# Mutating a nanobody against a Stentor UBL3-like protein

The target is a ubiquitin domain-containing protein of the UBL3-like kind, from the ciliate Stentor coeruleus. The site spans a helical face, a neighbouring strand and the end of the chain, mixing greasy and charged side chains.

Target sequence: MISLNFIFPNTDQRIVKKYKSTDKIYQIKESLLSNLPSNINKNTIDYMRFFSMGKELSDSKTLSAYPLPDPSHPMPIHVHLLYLQTARVTPMCCDLCYIL

Starting nanobody: QVQLVESGGGLVQAGGSLRLSCAVSGRTDLIKNVGWFRQAPGKEREFVATINWNRGSTLYADSVKGRFTISRDTAKNMVFLQMNSLKIEDTALYYCAVRLLGVGRYPDRPDDYQYWGQGTQVTVSS

Modelled complex:
Amino acid sequence: MISLNFIFPNTDQRIVKKYKSTDKIYQIKESLLSNLPSNINKNTIDYMRFFSMGKELSDSKTLSAYPLPDPSHPMPIHVHLLYLQTARVTPMCCDLCYIL
Amino acid sequence: QVQLVESGGGLVQAGGSLRLSCAVSGRTDLIKNVGWFRQAPGKEREFVATINWNRGSTLYADSVKGRFTISRDTAKNMVFLQMNSLKIEDTALYYCAVRLLGVGRYPDRPDDYQYWGQGTQVTVSS
């Protein structure tokens, strides 16, 4: 079991949870969506990006694909939230594909 | 966790119609998109259509625009694919799939969908 410390840029709320080294990053995101800081509504989130040591974690990879900096402390995960835009009907190009 | 069960596949003549259903259960509060993908023998899994669960906005592959319609019923946790003017090249195993809130980047990529049904066969005969 590996402890993760989820760090959000706009709040001091700490969320620390344990995960298996075999858990995929999307499964960890799914878990975090049930335990967001109180000021964040999961239904407003378009997608969530995880960063560790300046590197973005890939949804399809397991947690074991990434180095654990210090096993005596929870691994810091910086969480970047991208929020839904209100007025998208049909994507026209690759930049617009992210909204749907 | 999300579970998906497809139904409604079968044999149909070219020019005919068929309606596929996808029953969605489990953590439906975490769904962003429900999509349909298809895989013909010897080919890679291909995007067909997707619907945003909460907003109802849709995206279609060019090959099916104007012939196929995706819809959802959030009260019954169902997604539908109405397939009209079917062609022999529409023959494939059809899958529904779920893309989670906050996960993945591209609504038309199979790799960005995390939960998949078992598939339902659609066969279009001449």

Every structure and effect on binding here comes from a model, with nothing measured in the lab. Residues are numbered sequentially along each chain, without an antibody scheme, and belong to the nanobody unless marked as the target's. Each mutant is built on and compared with the best design so far, called the reference.

## R27N+L30H

In CDR1, R27 hydrogen-bonds to target S34, and L30 rests against target E30, L33 and K42. What happens with asparagine and histidine instead?

The mutant comes out ahead in the prediction and becomes the reference. N27 only grazes the target, but H30 keeps touching target L33 and K42 while hydrogen-bonding to target S34 and K42. Nearby, D29 trades its salt bridge with target K42 for a backbone hydrogen bond. Histidine plausibly suits this partly polar patch, though either mutation could contribute.

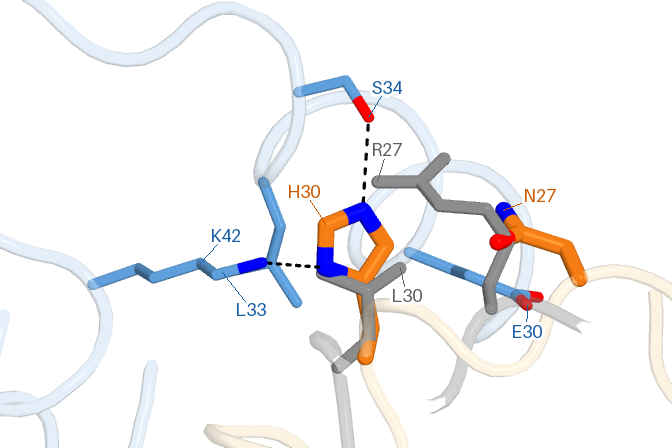
R27N+L30H by target E30, L33, S34 and K42, with old side chains gray, new ones orange and target residues blue. Only one of the repeated predictions is pictured each time, with dashes for its possible hydrogen bonds; the description keeps to bonds found in a majority of the models.

## T58F+L101S

T58 in CDR2 brushes target L96 and L100, while L101 in CDR3 leans on target L33 and K42. Can bulk be added at one and removed at the other?

The mutant underperforms badly in silico, and the model cannot place it reliably. Serine may give up useful nonpolar contact, although F58 could also be responsible.

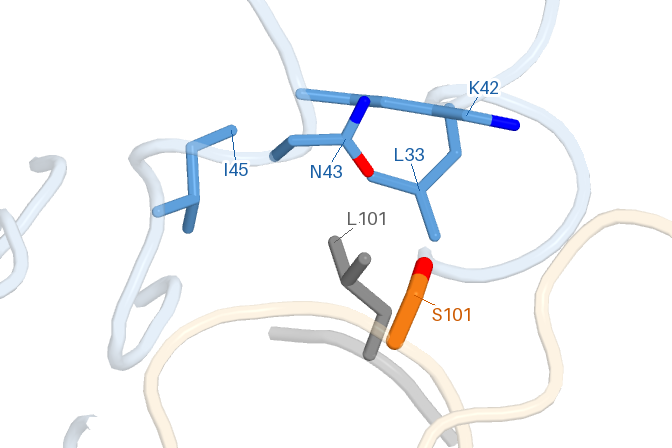
L101S overlaid on the reference pose, near target L33, K42, N43 and I45.

## R55P+T58D

R55 and T58, both in CDR2, skim the target's tail, R55 at target I99 and T58 at target L96 and L100. How do proline and aspartate fare?

The modelled interaction gets weaker. Neither makes lasting contact, and K32, R99 and L101 each lose a contact with the target. Proline may distort the loop, or aspartate may sit poorly near the greasy tail.

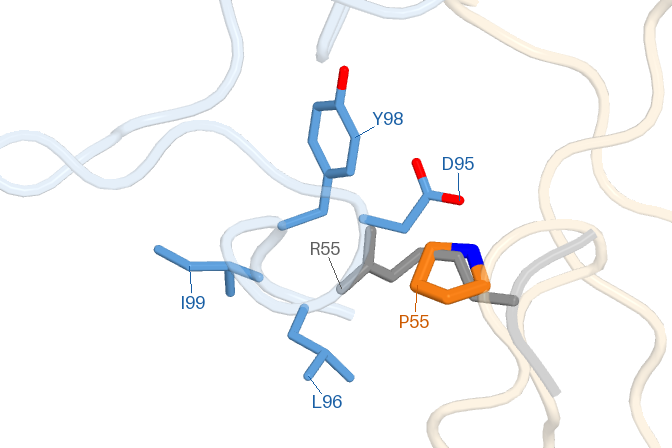
R55P near target D95, L96, Y98 and I99.

## N27R+N52H

N27 hardly reaches target E30, whereas N52 in CDR2 hydrogen-bonds to the backbone of target I99 and touches target L100. What follows from restoring arginine and introducing histidine?

The pair is predicted to weaken binding sharply. R27 recovers its bond to target S34, and salt bridges form from D29 to target K42 and from K32 to target D46. However, H52 loses the backbone bond, and Y115 slips off target Y26. Those losses may outweigh the added salt bridges.

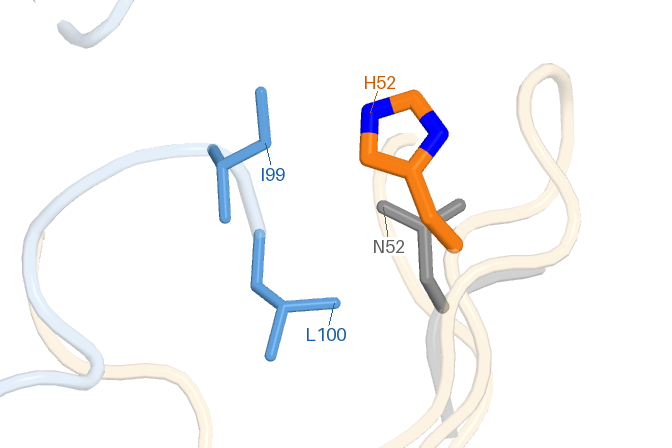
N52H beside target I99 and L100.

## G102W+R105K

In CDR3, G102 makes a backbone-to-backbone hydrogen bond with target M48, and R105 forms a salt bridge with target D46 while lying against target Y47. Does this strand accept tryptophan and lysine?

This mutant falls far behind in the prediction, with no dependable placement. Tryptophan may be too large where the backbones meet, and lysine keeps the charge but lacks arginine's flat, multi-donor tip.

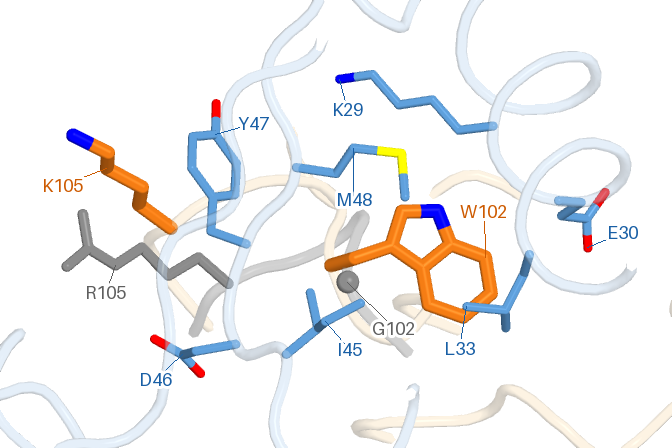
G102W+R105K near target I45, D46, Y47 and M48.

## L101F+G102A

L101 contacts target L33 and K42, and G102 pairs with the backbone of target M48. What do a ring and a methyl group do here?

The modelled interaction gets stronger, making this the new reference. F101 lies against target K42 and N43, while A102 keeps the backbone bond and adds contact with target I45. A methyl seems to fill space that tryptophan may overfill, but the gain belongs to the pair.

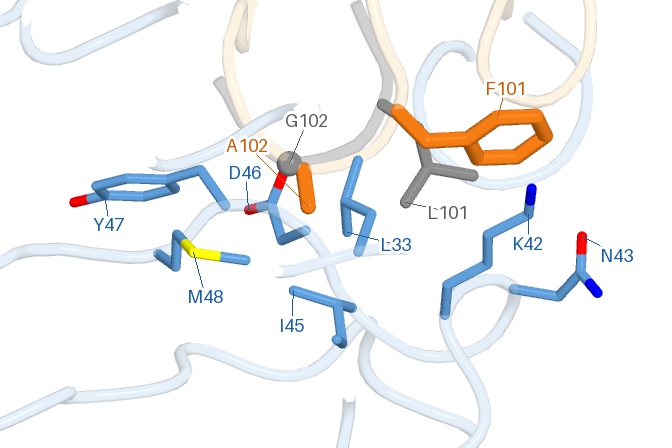
L101F+G102A near target K42, N43, I45 and M48.

## V103I+Q114P

V103 sits against target Y26 and K29, and Q114, later in CDR3, also meets target Y26. How does the loop respond to isoleucine and proline?

The mutant underperforms by a wide margin in silico. Both residues keep those contacts, and I103 adds target E30, so the contacts do not explain the drop. Crowding by isoleucine or backbone strain from proline is possible.

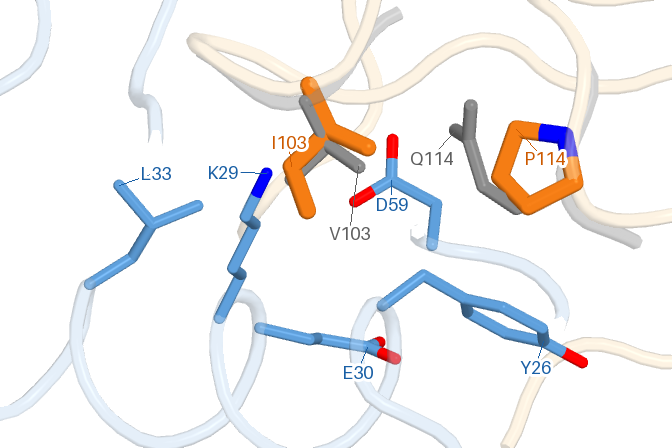
V103I+Q114P near target Y26, K29 and E30.

## H30L+N52H

H30 touches target L33 and hydrogen-bonds to target S34 and K42, while N52 bonds to the backbone of target I99. What if they become leucine and histidine?

The modelled interaction gets much weaker. L30 nestles against target E30, L33 and K42, and H52 touches target L100, but both positions lose their hydrogen bonds. D29 also loses its bond to target K42. Nonpolar contact apparently cannot replace this network.

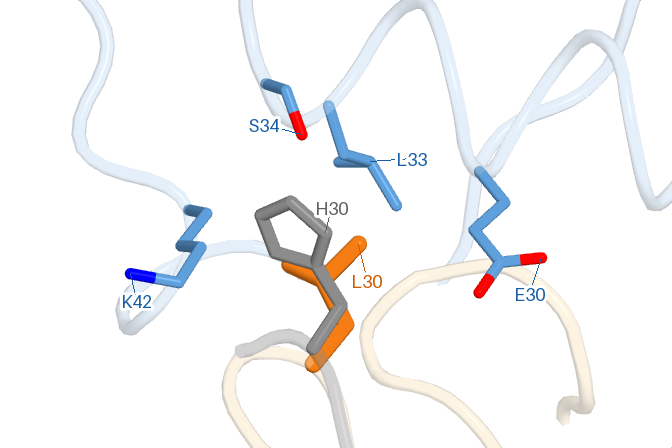
H30L near target E30, L33, S34 and K42.

## S57M+D112S

S57 in CDR2 grazes target I99 and L100, and D112 in CDR3 has no persistent contact. Do mutations this peripheral matter?

They are predicted to strengthen binding, and both are carried forward in a new reference. M57 only skims target I99 and S112 stays off the interface, so contacts offer no explanation. Removing a negative charge or altering loop shape might contribute.

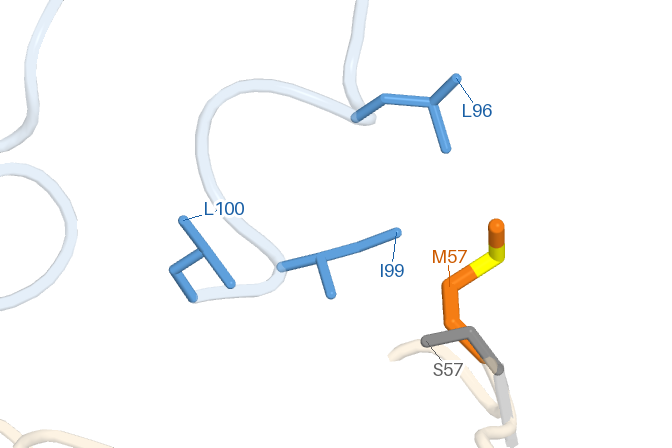
S57M near target L96, I99 and L100.

## K32W+R99L

K32 in CDR1 lightly touches target I99 and L100, and R99 in CDR3 hydrogen-bonds to the backbone of target L100. Can hydrophobic residues take over?

The mutant comes out far behind in the prediction. Neither replacement holds a contact. Target L100 ends the sequence shown, so its backbone oxygens may favor positive hydrogen-bond donors nearby.

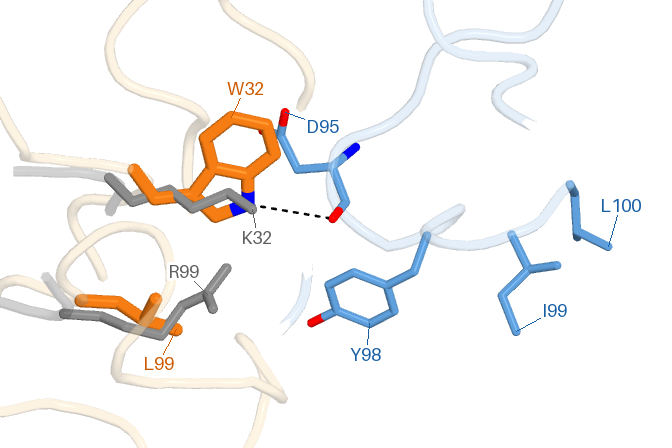
K32W+R99L near target Y98, I99 and L100.

## L100H+Y115F

The nanobody's L100 rests on target E30, while Y115 touches target Y26 and E30 and hydrogen-bonds to the latter. What comes of making the first more polar and the second less so?

Predicted binding weakens greatly, and the model finds no convincing arrangement. Phenylalanine lacks the hydroxyl that can bond to target E30, and histidine may fit less snugly than leucine.

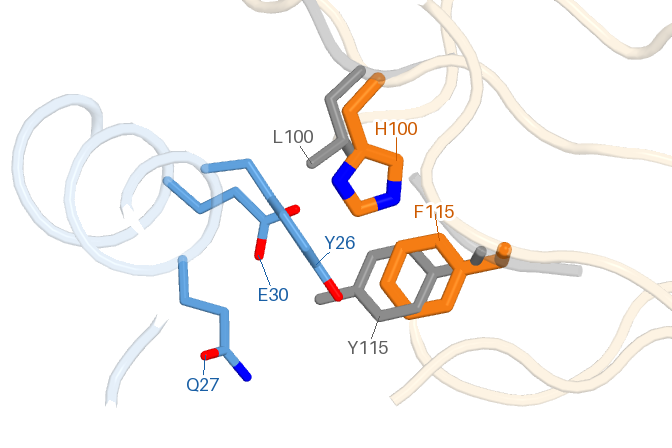
L100H+Y115F near target Y26, Q27 and E30.

## D29W+N52F

D29 makes a backbone hydrogen bond to target K42, and N52 now only brushes target I99. Is there room for two aromatics?

The mutant underperforms heavily in silico, leaving its position on the target uncertain. Tryptophan could in principle keep a backbone bond, so bulk at either position, or the lost charge, may be the problem.

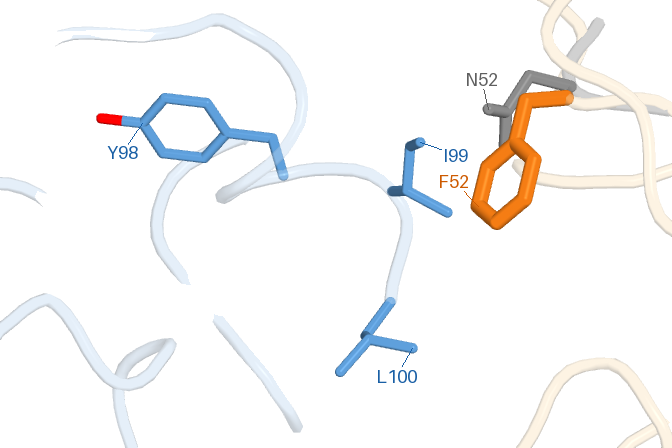
N52F overlaid on the reference pose, near target Y98, I99 and L100.

## K32I+R99S

K32 skims target I99 and L100, and R99 bonds to the latter's backbone. How do the smaller isoleucine and serine compare?

The modelled interaction gets far weaker, with no trustworthy placement. As with K32W+R99L, two positive charges disappear, which suggests that at least one of these long, basic side chains matters.

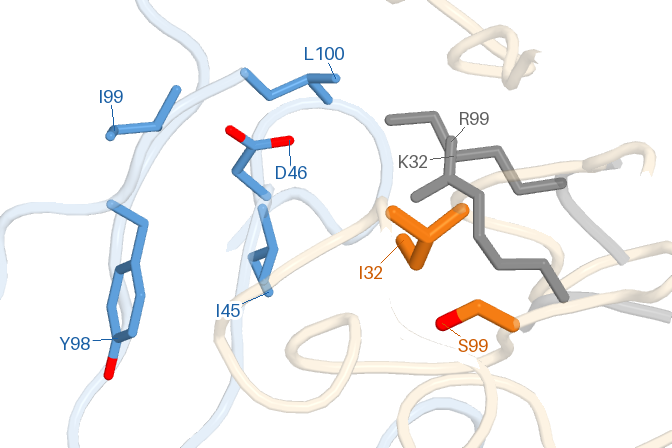
K32I+R99S near target D46, I99 and L100.

## M57F+P107W

M57 just reaches target I99, and P107 in CDR3 lies against target L100. What do larger rings bring to this hydrophobic tail?

The prediction is about level, so the reference stays. F57 contacts target L96 and L100, and both W107 and K32 touch target L100. This edge seems to tolerate bulk without rewarding it.

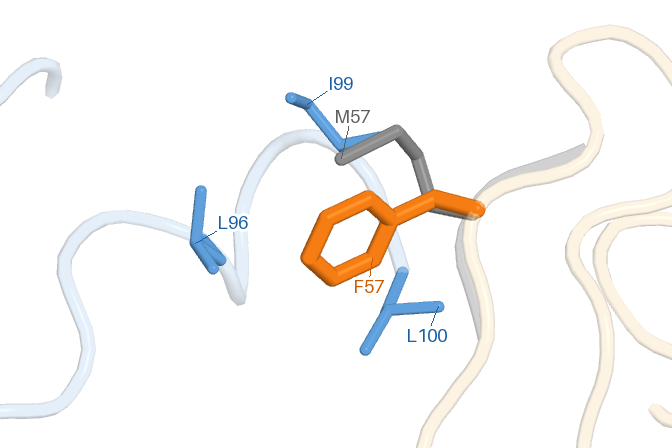
M57F near target L96, I99 and L100.

## N52Y+Y115F

N52 sits at the fringe of target I99, while Y115 touches target Y26 and bonds to target E30. What if one becomes tyrosine and the other phenylalanine?

The mutant lands far behind in the prediction and cannot be placed with confidence. Every ring tried at position 52 accompanies a large drop, as does each Y115F, though neither is tested alone.

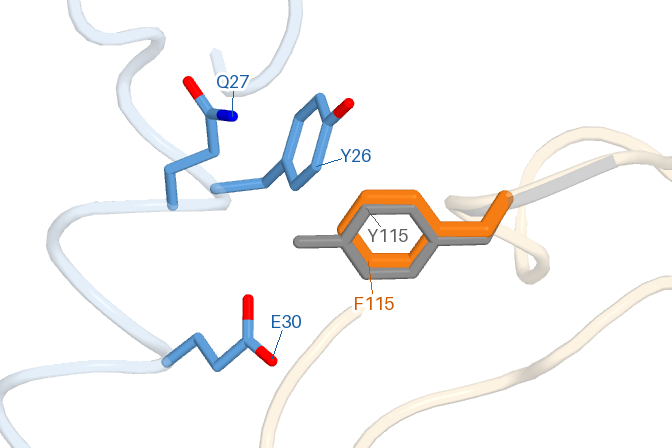
Y115F overlaid on the reference pose, near target Y26, Q27 and E30.

## H30L+A102G

H30 bonds to target S34 and K42, and A102 touches target I45 while pairing with target M48. What happens when both revert to the starting residues?

The reversal is predicted to weaken binding severely, and no reliable complex emerges. Histidine's hydrogen bonds, alanine's methyl or both probably help hold this design in place.

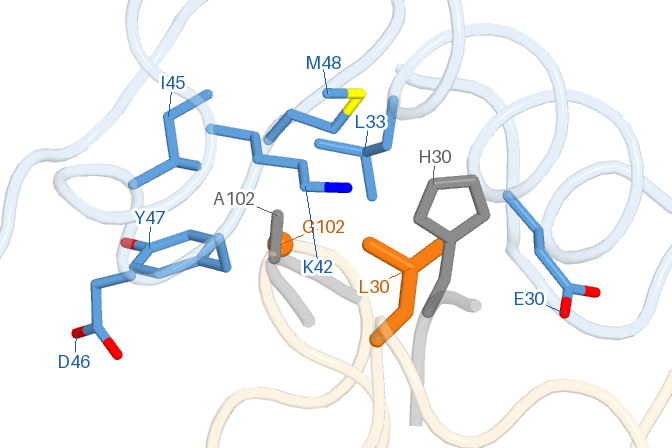
H30L+A102G near target L33, K42, I45 and M48.

## What this target wants from a binder

The best design carries R27N+L30H+S57M+L101F+G102A+D112S. It far outperforms the start in silico, and its interface is modelled with confidence.

Final nanobody: QVQLVESGGGLVQAGGSLRLSCAVSGNTDHIKNVGWFRQAPGKEREFVATINWNRGMTLYADSVKGRFTISRDTAKNMVFLQMNSLKIEDTALYYCAVRLFAVGRYPDRPDSYQYWGQGTQVTVSS

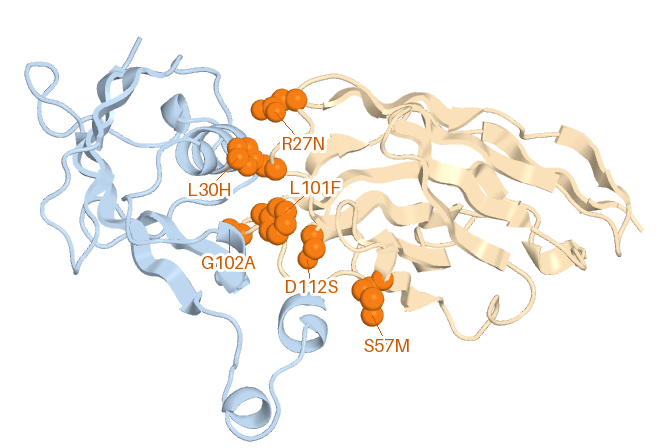
The final complex, with the target pale blue, the nanobody pale orange and mutated side chains as orange spheres.

The predictions favor an interface carried mainly by CDR3. At its centre, they prefer a large hydrophobic residue at 101 against target K42 and N43, and a small alanine at 102, touching target I45 and pairing backbones with target M48. L100, V103 and Q114 cover the target's helix at Y26, K29 and E30, while P107 meets the target's tail.

Around that centre, they favor well-placed hydrogen bonds: D29's backbone to target K42, H30 to target S34 and K42, R99 to the backbone of target L100, R105 to target D46 and Y47, and Y115 to target E30.

They disfavor rings at 52, tryptophan at 102, stripping the positive charges from 32 and 99, and trading hydrogen-bonding side chains at 30 or 115 for greasy ones. The prolines at 55 and 114 also appear in weaker predicted binders. Because every mutant changes two residues, these preferences remain inferences about individual positions.